A binder to this site on L-dopachrome isomerase from Hexapoda has to cover nonpolar side chains from helices and loops while accommodating the polar groups among them, which lose contact with water when buried. The problem was explored here by mutating a nanobody in successive rounds. All structures and outcomes came from computational prediction, and none was confirmed by experiment.

Target sequence: MPHFRIETNLPRTKVPQDFVSKAIPVLAKALGKPEQYCVVSVVPDLLMSFGGSTEPCAIANLMSIGSLGVEQNKKHAKVLFELVEKELGVPSDRMYITFQDEPTGNVGFKGTTFHAIFG

Starting nanobody: QVQLQESGGGLVQPGGSLRLSCAASGRTSRGDSMGWFRQAPGKGREFVASIFFLDDITDYTDSVKGRFTISRDNAKNTMYLQMNNLKPEDTATYYCARTGGFTMNDDESFYQHWGQGTQVTVSS

Co-folded model of the target and the binder:
């Protein structure tokens, strides 16, 4: 159910080929979700400025059905900012992460919604 | 309210087998998970195995892979842990636990409901 989406001005050649696969277990552990339901995506090569600078920067969104909240998001942010800085080289002060908590009725899968799938 | 009751613990020789059961009461959802944790004397509680109800995805701690099998019988609302080739280091109190909220994790903080535990002792 979770999707971690990163948009960045990094060129594609600077995004490690294995980043998305490395990020899956990190995301799954942080949110308490099965890995097979986790999605990670990176959109590189964007025109982007952060604070008037075009140095490496990013904007990200973490969508999840639950496992989000004020205190939980503090823990997620620590883990995800560390992951992105270590693996992509985007500093934690040049990136935002938005957190999007969705009800089961707002996320589709297998031609239906998770509201229907979970019963 | 969810209530969990473990059974099947006991004393067994190294190399032996035991099957733990966790009977659950209360409403279930396919977004739920259950797990087994264990605690040896003087140590913290550690993850053993978990199962996600929707598609029976399982996870195991490395030290039990290939020896332990988690399963469940939906009709009986019961989870099992088949423990084969038991070793002295498997000696612990074993707890079943349950979480809702569409989660499955090896972190005990995600589990809201706990049984009282059953003792497993592996000794020659």
């Amino acid at each position: 159910m979770p999707h971690f989406r990163i948009e960045t001005n990094l060129p594609r050649t600077k995004v490690p080929q294995d980043f998305v696969s490395k990020a899956i277990p990190v995301l799954a552990k942080a949110l308490g979700k099965p890995e097979q339901y986790c999605v990670v995506s990176v959109v590189p090569d964007l025109l982007m400025s952060f604070g008037g600078s075009t140095e490496p920067c990013a904007i990200a969104n973490l969508m999840s059905i639950g496992s989000l909240g004020v205190e939980q998001n503090k823990k997620h942010a620590k883990v995800l900012f560390e992951l992105v800085e270590k693996e992509l080289g985007v500093p934690s002060d040049r990136m935002y992460i938005t957190f999007q908590d969705e009800p089961t009725g707002n996320v589709g899968f297998k031609g239906t919604t998770f509201h229907a799938i979970f019963g | 309210q969810v209530q969990l009751q473990e059974s099947g613990g006991g004393l067994v020789q190294p190399g032996g087998s035991l099957r733990l059961s966790c009977a659950a009461s209360g409403r279930t959802s396919r977004g739920d998970s259950m797990g087994w944790f264990r605690q040896a004397p003087g140590k913290g509680r550690e993850f053993v195995a978990s199962i996600f109800f929707l598609d029976d995805i399982t996870d195991y701690t490395d030290s039990v892979k290939g020896r332990f099998t988690i399963s469940r019988d939906n009709a009986k609302n019961t989870m099992y842990l088949q423990m084969n080739n038991l070793k002295p280091e498997d000696t612990a109190t074993y707890y079943c636990a349950r979480t809702g909220g569409f989660t499955m994790n090896d972190d005990e903080s995600f589990y809201q409901h706990w049984g009282q535990g059953t003792q497993v002792t592996v000794s020659s």

Residues are numbered sequentially along each chain, without an antibody numbering scheme. All mutations were in the binder, and each round began from the best design so far, the current lead.

The first round introduced R30L/F102Y. In CDR1, R30 had hydrogen-bonded to the backbone of target I117; in CDR3, F102 had rested against target I65, T104 and F118, with its backbone bonded to target K33. The modelled interaction got stronger, and both mutations were kept. L30 packed against target F118 and formed a backbone-to-backbone hydrogen bond with it, while Y102 reproduced the contacts of phenylalanine. Binder S29 and G101 lost their hydrogen bonds to the target. Nonpolar cover for F118 may have outweighed those losses, although neither mutation was tested alone.

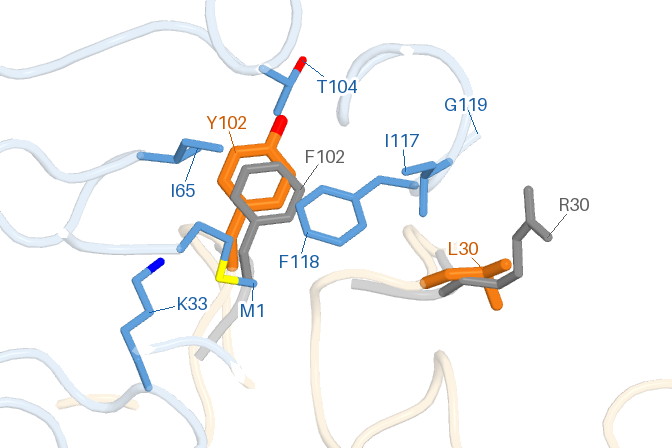
R30L/F102Y near target K33, I65, T104, I117 and F118, with old side chains in gray, new ones in orange and target residues in blue. The close-ups each come from a single predicted structure, whose polar contacts are dashed; only those that persist from model to model count as bonds in the text.

Round 2 tried L30S/Y102W, replacing the leucine on target F118 and the tyrosine against target I65, T104 and F118. The variant ranked lower and was dropped. S30 kept the backbone bond, and it and binder S29 gained hydrogen bonds to the target backbone, but leucine's packing was gone. W102 touched the same residues as tyrosine. Either the lost packing or the larger ring could have been responsible.

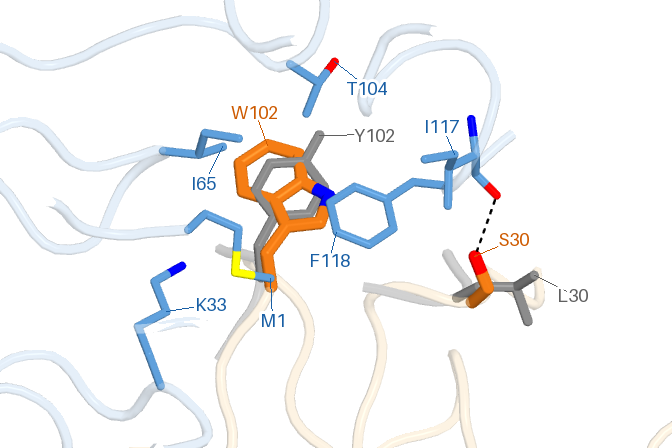
L30S/Y102W beside target K33, I65, T104, I117 and F118.

In round 3, S33G removed a CDR1 side chain that had no consistent contact with the target. The result was expected to be a stronger binder and became the current lead. Glycine made no stable contact either, although binder F52 exchanged target Y37 for F118. These contacts do not explain the gain; a change in loop conformation is one possibility.

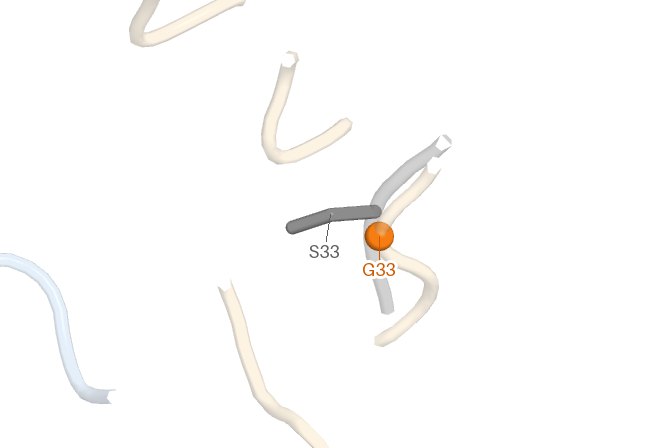
S33G in the binder, with no target residue near enough to be drawn.

Round 4 combined F53L/G101P/M104F. F53 had no lasting target contact, and the G101 backbone was by then bonded to target K33 again. M104 lay against target P34 and shared a backbone hydrogen bond with target G32. This design ranked higher, and all three mutations were carried forward. F104 retained the contacts of methionine and added a backbone bond to target K33. Neither L53 nor P101 engaged the target steadily, and binder F52 returned from target F118 to Y37. The salt bridge from binder D106 to target K29 disappeared. The new ring and the proline may have settled CDR3 against the target backbone, but their contributions were not separated.

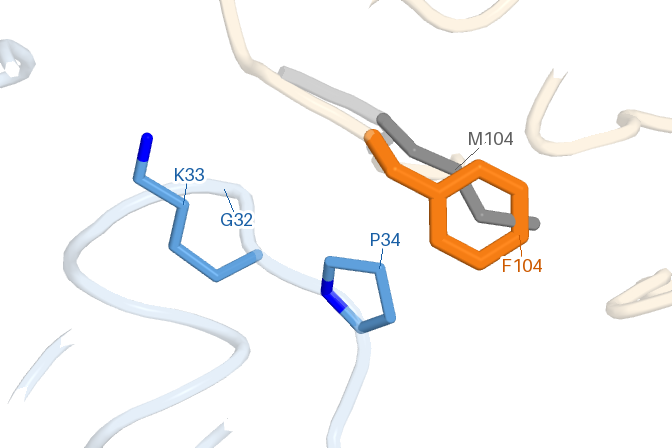
M104F alongside target G32, K33 and P34.

L54Y/S109E, in round 5, replaced a CDR2 leucine that touched target Y37, I117 and F118, and a CDR3 serine without a regular partner. The modelled interaction was essentially unchanged, so the current lead stood. Y54 gave up target Y37 and hydrogen-bonded to target K110, while E109 found no partner. Binder F52 gained target F118, and binder I57 lost target P34. Gains and losses apparently balanced.

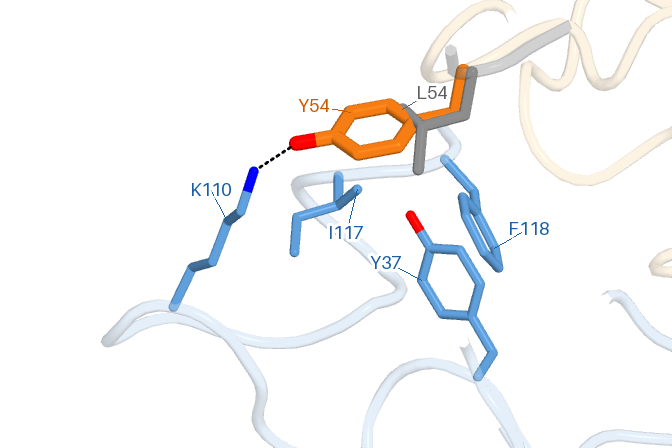
L54Y among target Y37, K110, I117 and F118.

Round 6 tested S109E alone, at the serine that lacked stable target contacts. It ranked about level with the current lead and was not retained. Glutamate likewise made no stable contact, suggesting that its charge stayed in solvent.

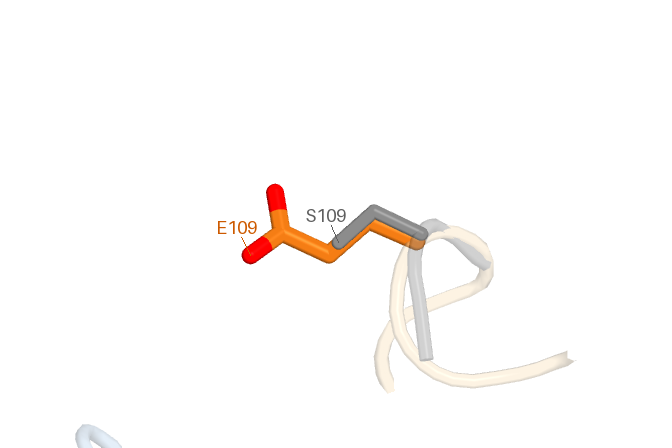
S109E in the binder, with no target residue within drawing range.

In round 7, D55M replaced the CDR2 aspartate that hydrogen-bonded to target Y37. The modelled interaction got much weaker, and aspartate was kept. Methionine touched Y37 without the hydrogen bond, and binder I57 lost its contact with that ring. A carboxylate is a good acceptor for a tyrosine hydroxyl, and nonpolar contact seemingly could not substitute for it.

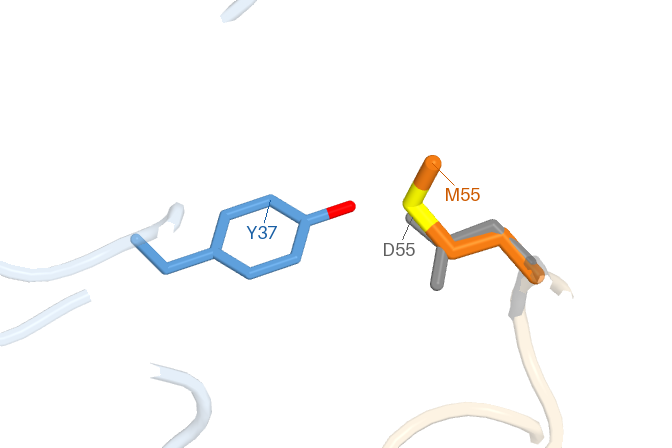
D55M next to target Y37.

Round 8 applied F52Q/I57M/F104W to residues surrounding target P34. F52 also touched target M1 and Y37, I57 touched target Q36 and Y37, and F104 paired with the backbone of target G32 and K33. The variant ranked far lower and was discarded. No reliable binding geometry emerged, so its contacts could not be read. Disturbing several sides of the proline at once is a plausible cause, but no single mutation could be blamed.

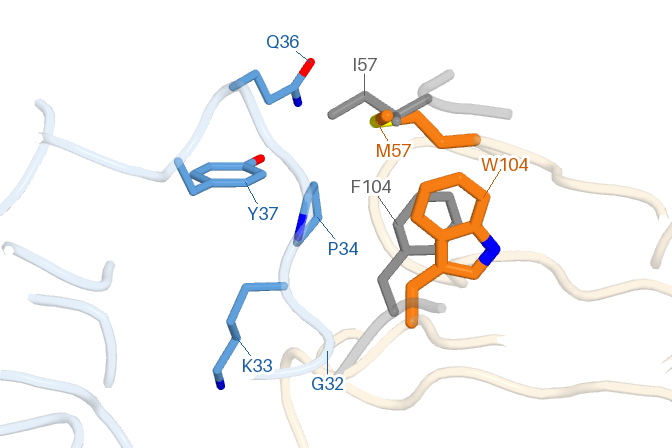
I57M/F104W with target G32, K33, P34, Q36 and Y37.

Round 9 examined L54Y by itself, again replacing the leucine against target Y37, I117 and F118. It was expected to bind about as well as the current lead, which stayed in place. As before, tyrosine traded Y37 for a hydrogen bond to target K110, and binder F52 reached target F118. Both leucine and tyrosine covered I117 and F118, which may explain their equivalence.

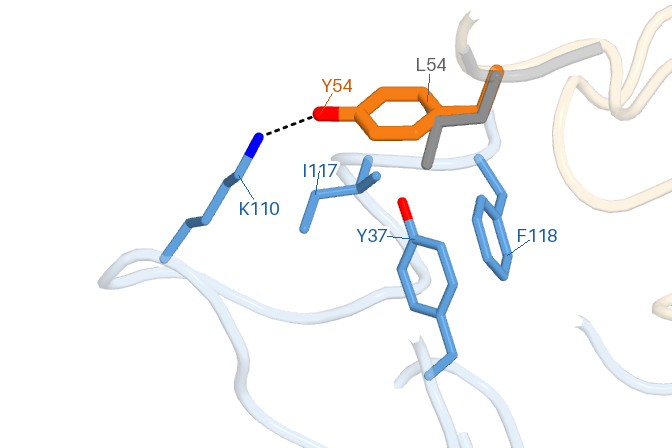
L54Y with target Y37, K110, I117 and F118.

F52L followed in round 10, at the CDR2 ring that lay against target M1, P34 and Y37. This variant was expected to be a much weaker binder and was set aside. Leucine reached only P34. Binder L30 stopped packing against target F118, and binder L54 lost target Y37 and I117; new contacts from binder P101 and Y102 did not compensate. The broad phenyl ring probably both filled this site and positioned its neighbours.

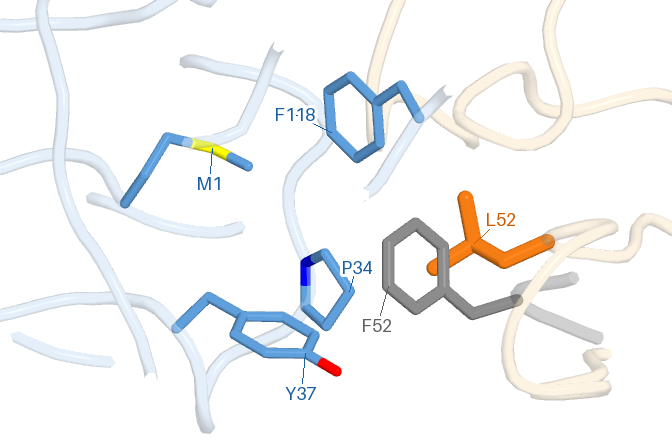
F52L near target M1, P34, Y37 and F118.

Round 11 paired G31D/Y102F. G31 in CDR1 had only grazed target F118, while Y102 sat against target I65, T104 and F118. The pair ranked far lower and was not adopted. D31 pressed against F118, and F102 kept the contacts of tyrosine, but binder L30 lost both its packing and its backbone bond to F118. A charge beside that nonpolar ring may have displaced CDR1, although removal of the tyrosine hydroxyl could also have mattered.

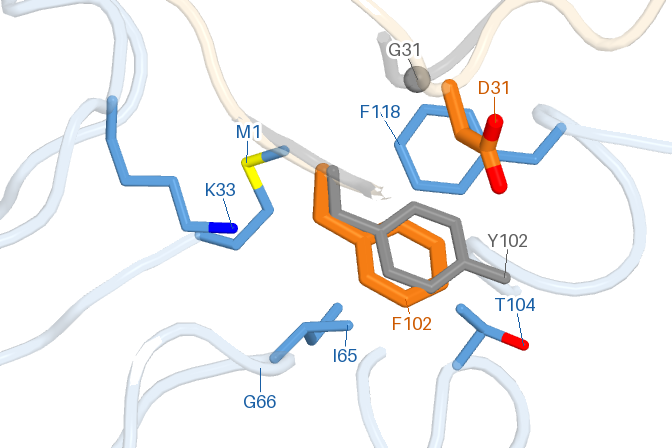
G31D/Y102F beside target M1, K33, I65, T104 and F118.

In round 12, L30I/Y102R/F110I altered the leucine on target F118, the tyrosine against target I65, T104 and F118, and the CDR3 phenylalanine on target L31 and G32. A much weaker binder was predicted, and the current lead remained. The complex could not be modelled with confidence. Arginine may have been ill suited to a largely nonpolar patch, but the two isoleucines also changed the shape of the binding surface.

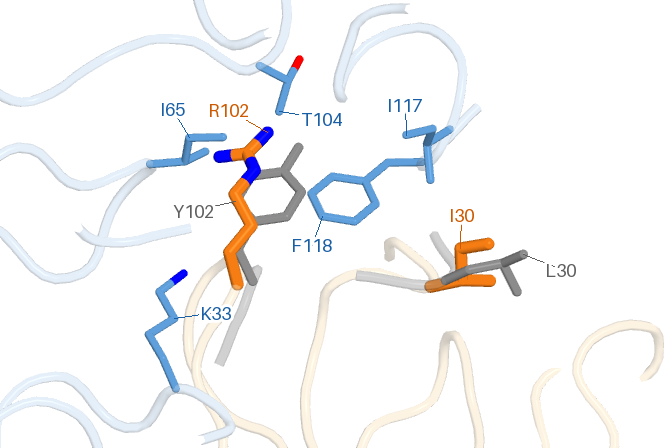
L30I/Y102R with target K33, I65, T104, I117 and F118.

Round 13 made L30R/P101Y/Y102F, changing the same leucine and tyrosine around target F118 and a proline with no persistent contact. The modelled interaction became far weaker, and none of the mutations was kept. R30 preserved the backbone bond but no longer packed against F118. The Y101 backbone bonded to target K33, whereas binder F102 and F104 lost their bonds to it, and F102 exchanged target T104 for M1. Both reduced cover of F118 and a shifted CDR3 may have contributed.

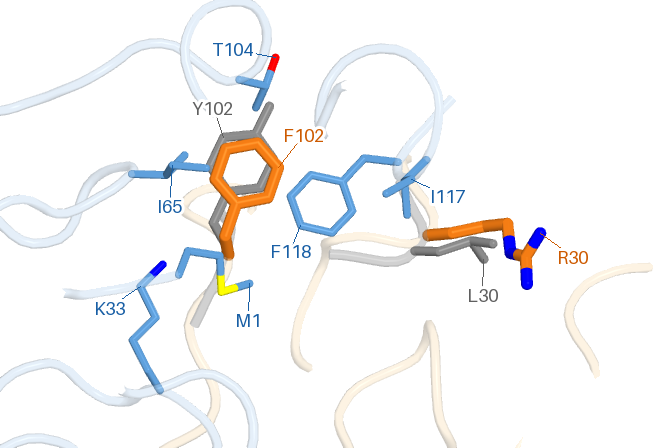
L30R/Y102F near target M1, K33, I65, T104, I117 and F118.

L54S/Y102T/F110N came in round 14. L54 had covered target Y37, I117 and F118, Y102 had met target I65, T104 and F118, and F110 had lain over target L31 and G32. The design ranked much lower and was rejected. S54 touched only F118, N110 made no stable contact, and binder N105 lost its bond to the backbone of target K29. T102 lost T104 but added hydrogen bonds to target K33 and the I65 backbone. These polar gains apparently could not repay the lost nonpolar surface.

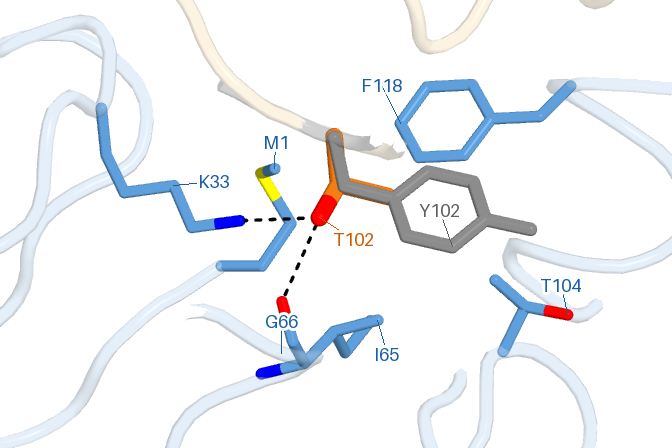
Y102T among target M1, K33, I65, G66, T104 and F118.

Round 15 introduced T58I/Y102F/F104M. T58 in CDR2 had no regular partner, Y102 contacted target I65, T104 and F118, and F104 ran along target G32, K33 and P34. The modelled interaction got much weaker, leaving the current lead unchanged. I58 made no stable contact, and M104 kept only the backbone bond to G32. F102 left T104 and spread onto target M1, K33, P34, Y37 and F114, while binder L30 and L54 each lost packing. The wider reach of F102 may therefore have reflected a disturbed interface, with no one mutation identifiable as the cause.

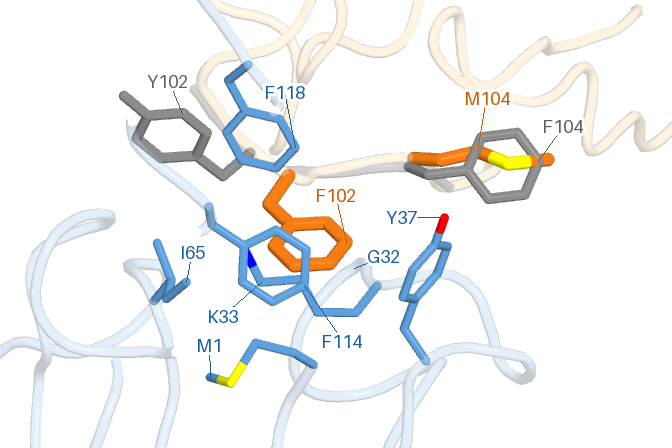
Y102F/F104M with target M1, G32, K33, Y37, I65, F114 and F118.

The best design overall was that of round 4, carrying R30L/S33G/F53L/G101P/F102Y/M104F. It ranked far higher than the starting nanobody, and its interface was predicted with confidence.

Final nanobody: QVQLQESGGGLVQPGGSLRLSCAASGRTSLGDGMGWFRQAPGKGREFVASIFLLDDITDYTDSVKGRFTISRDNAKNTMYLQMNNLKPEDTATYYCARTGPYTFNDDESFYQHWGQGTQVTVSS

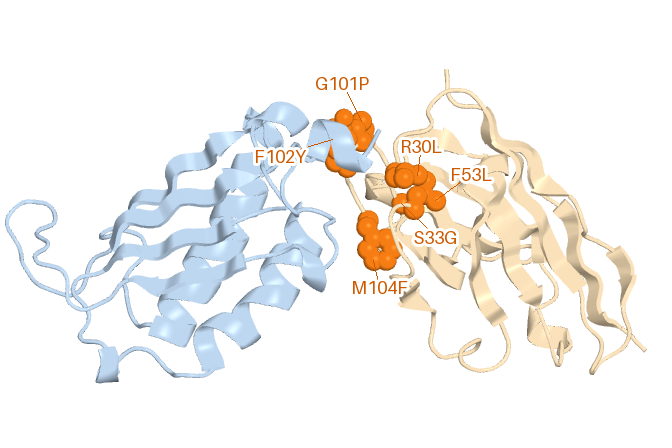
The final complex, with the target in pale blue, the binder in pale orange and side chains that differ from the start as orange spheres.

Taken together, the predictions favored nonpolar cover of target P34, Y37 and F118, supported by backbone hydrogen bonds. The clearest evidence came from single mutations in the binder: position 52 favored phenylalanine over leucine, position 55 a hydrogen-bonding aspartate over methionine, and position 33 glycine over serine. Position 54 accepted leucine or tyrosine, and position 109 serine or glutamate. Combined mutations pointed less directly to leucine at binder position 30 against target F118, tyrosine at 102 against target I65, T104 and F118, and phenylalanine at 104 along target G32 to P34. Binder I57, N105 and F110 completed the interface, though none was tested alone. The salt bridge to target K29 appeared dispensable, being absent from the best design and present in several that ranked far lower. The predictions disfavored designs that exchanged the large nonpolar contact residues for small polar or charged ones, even when new hydrogen bonds formed.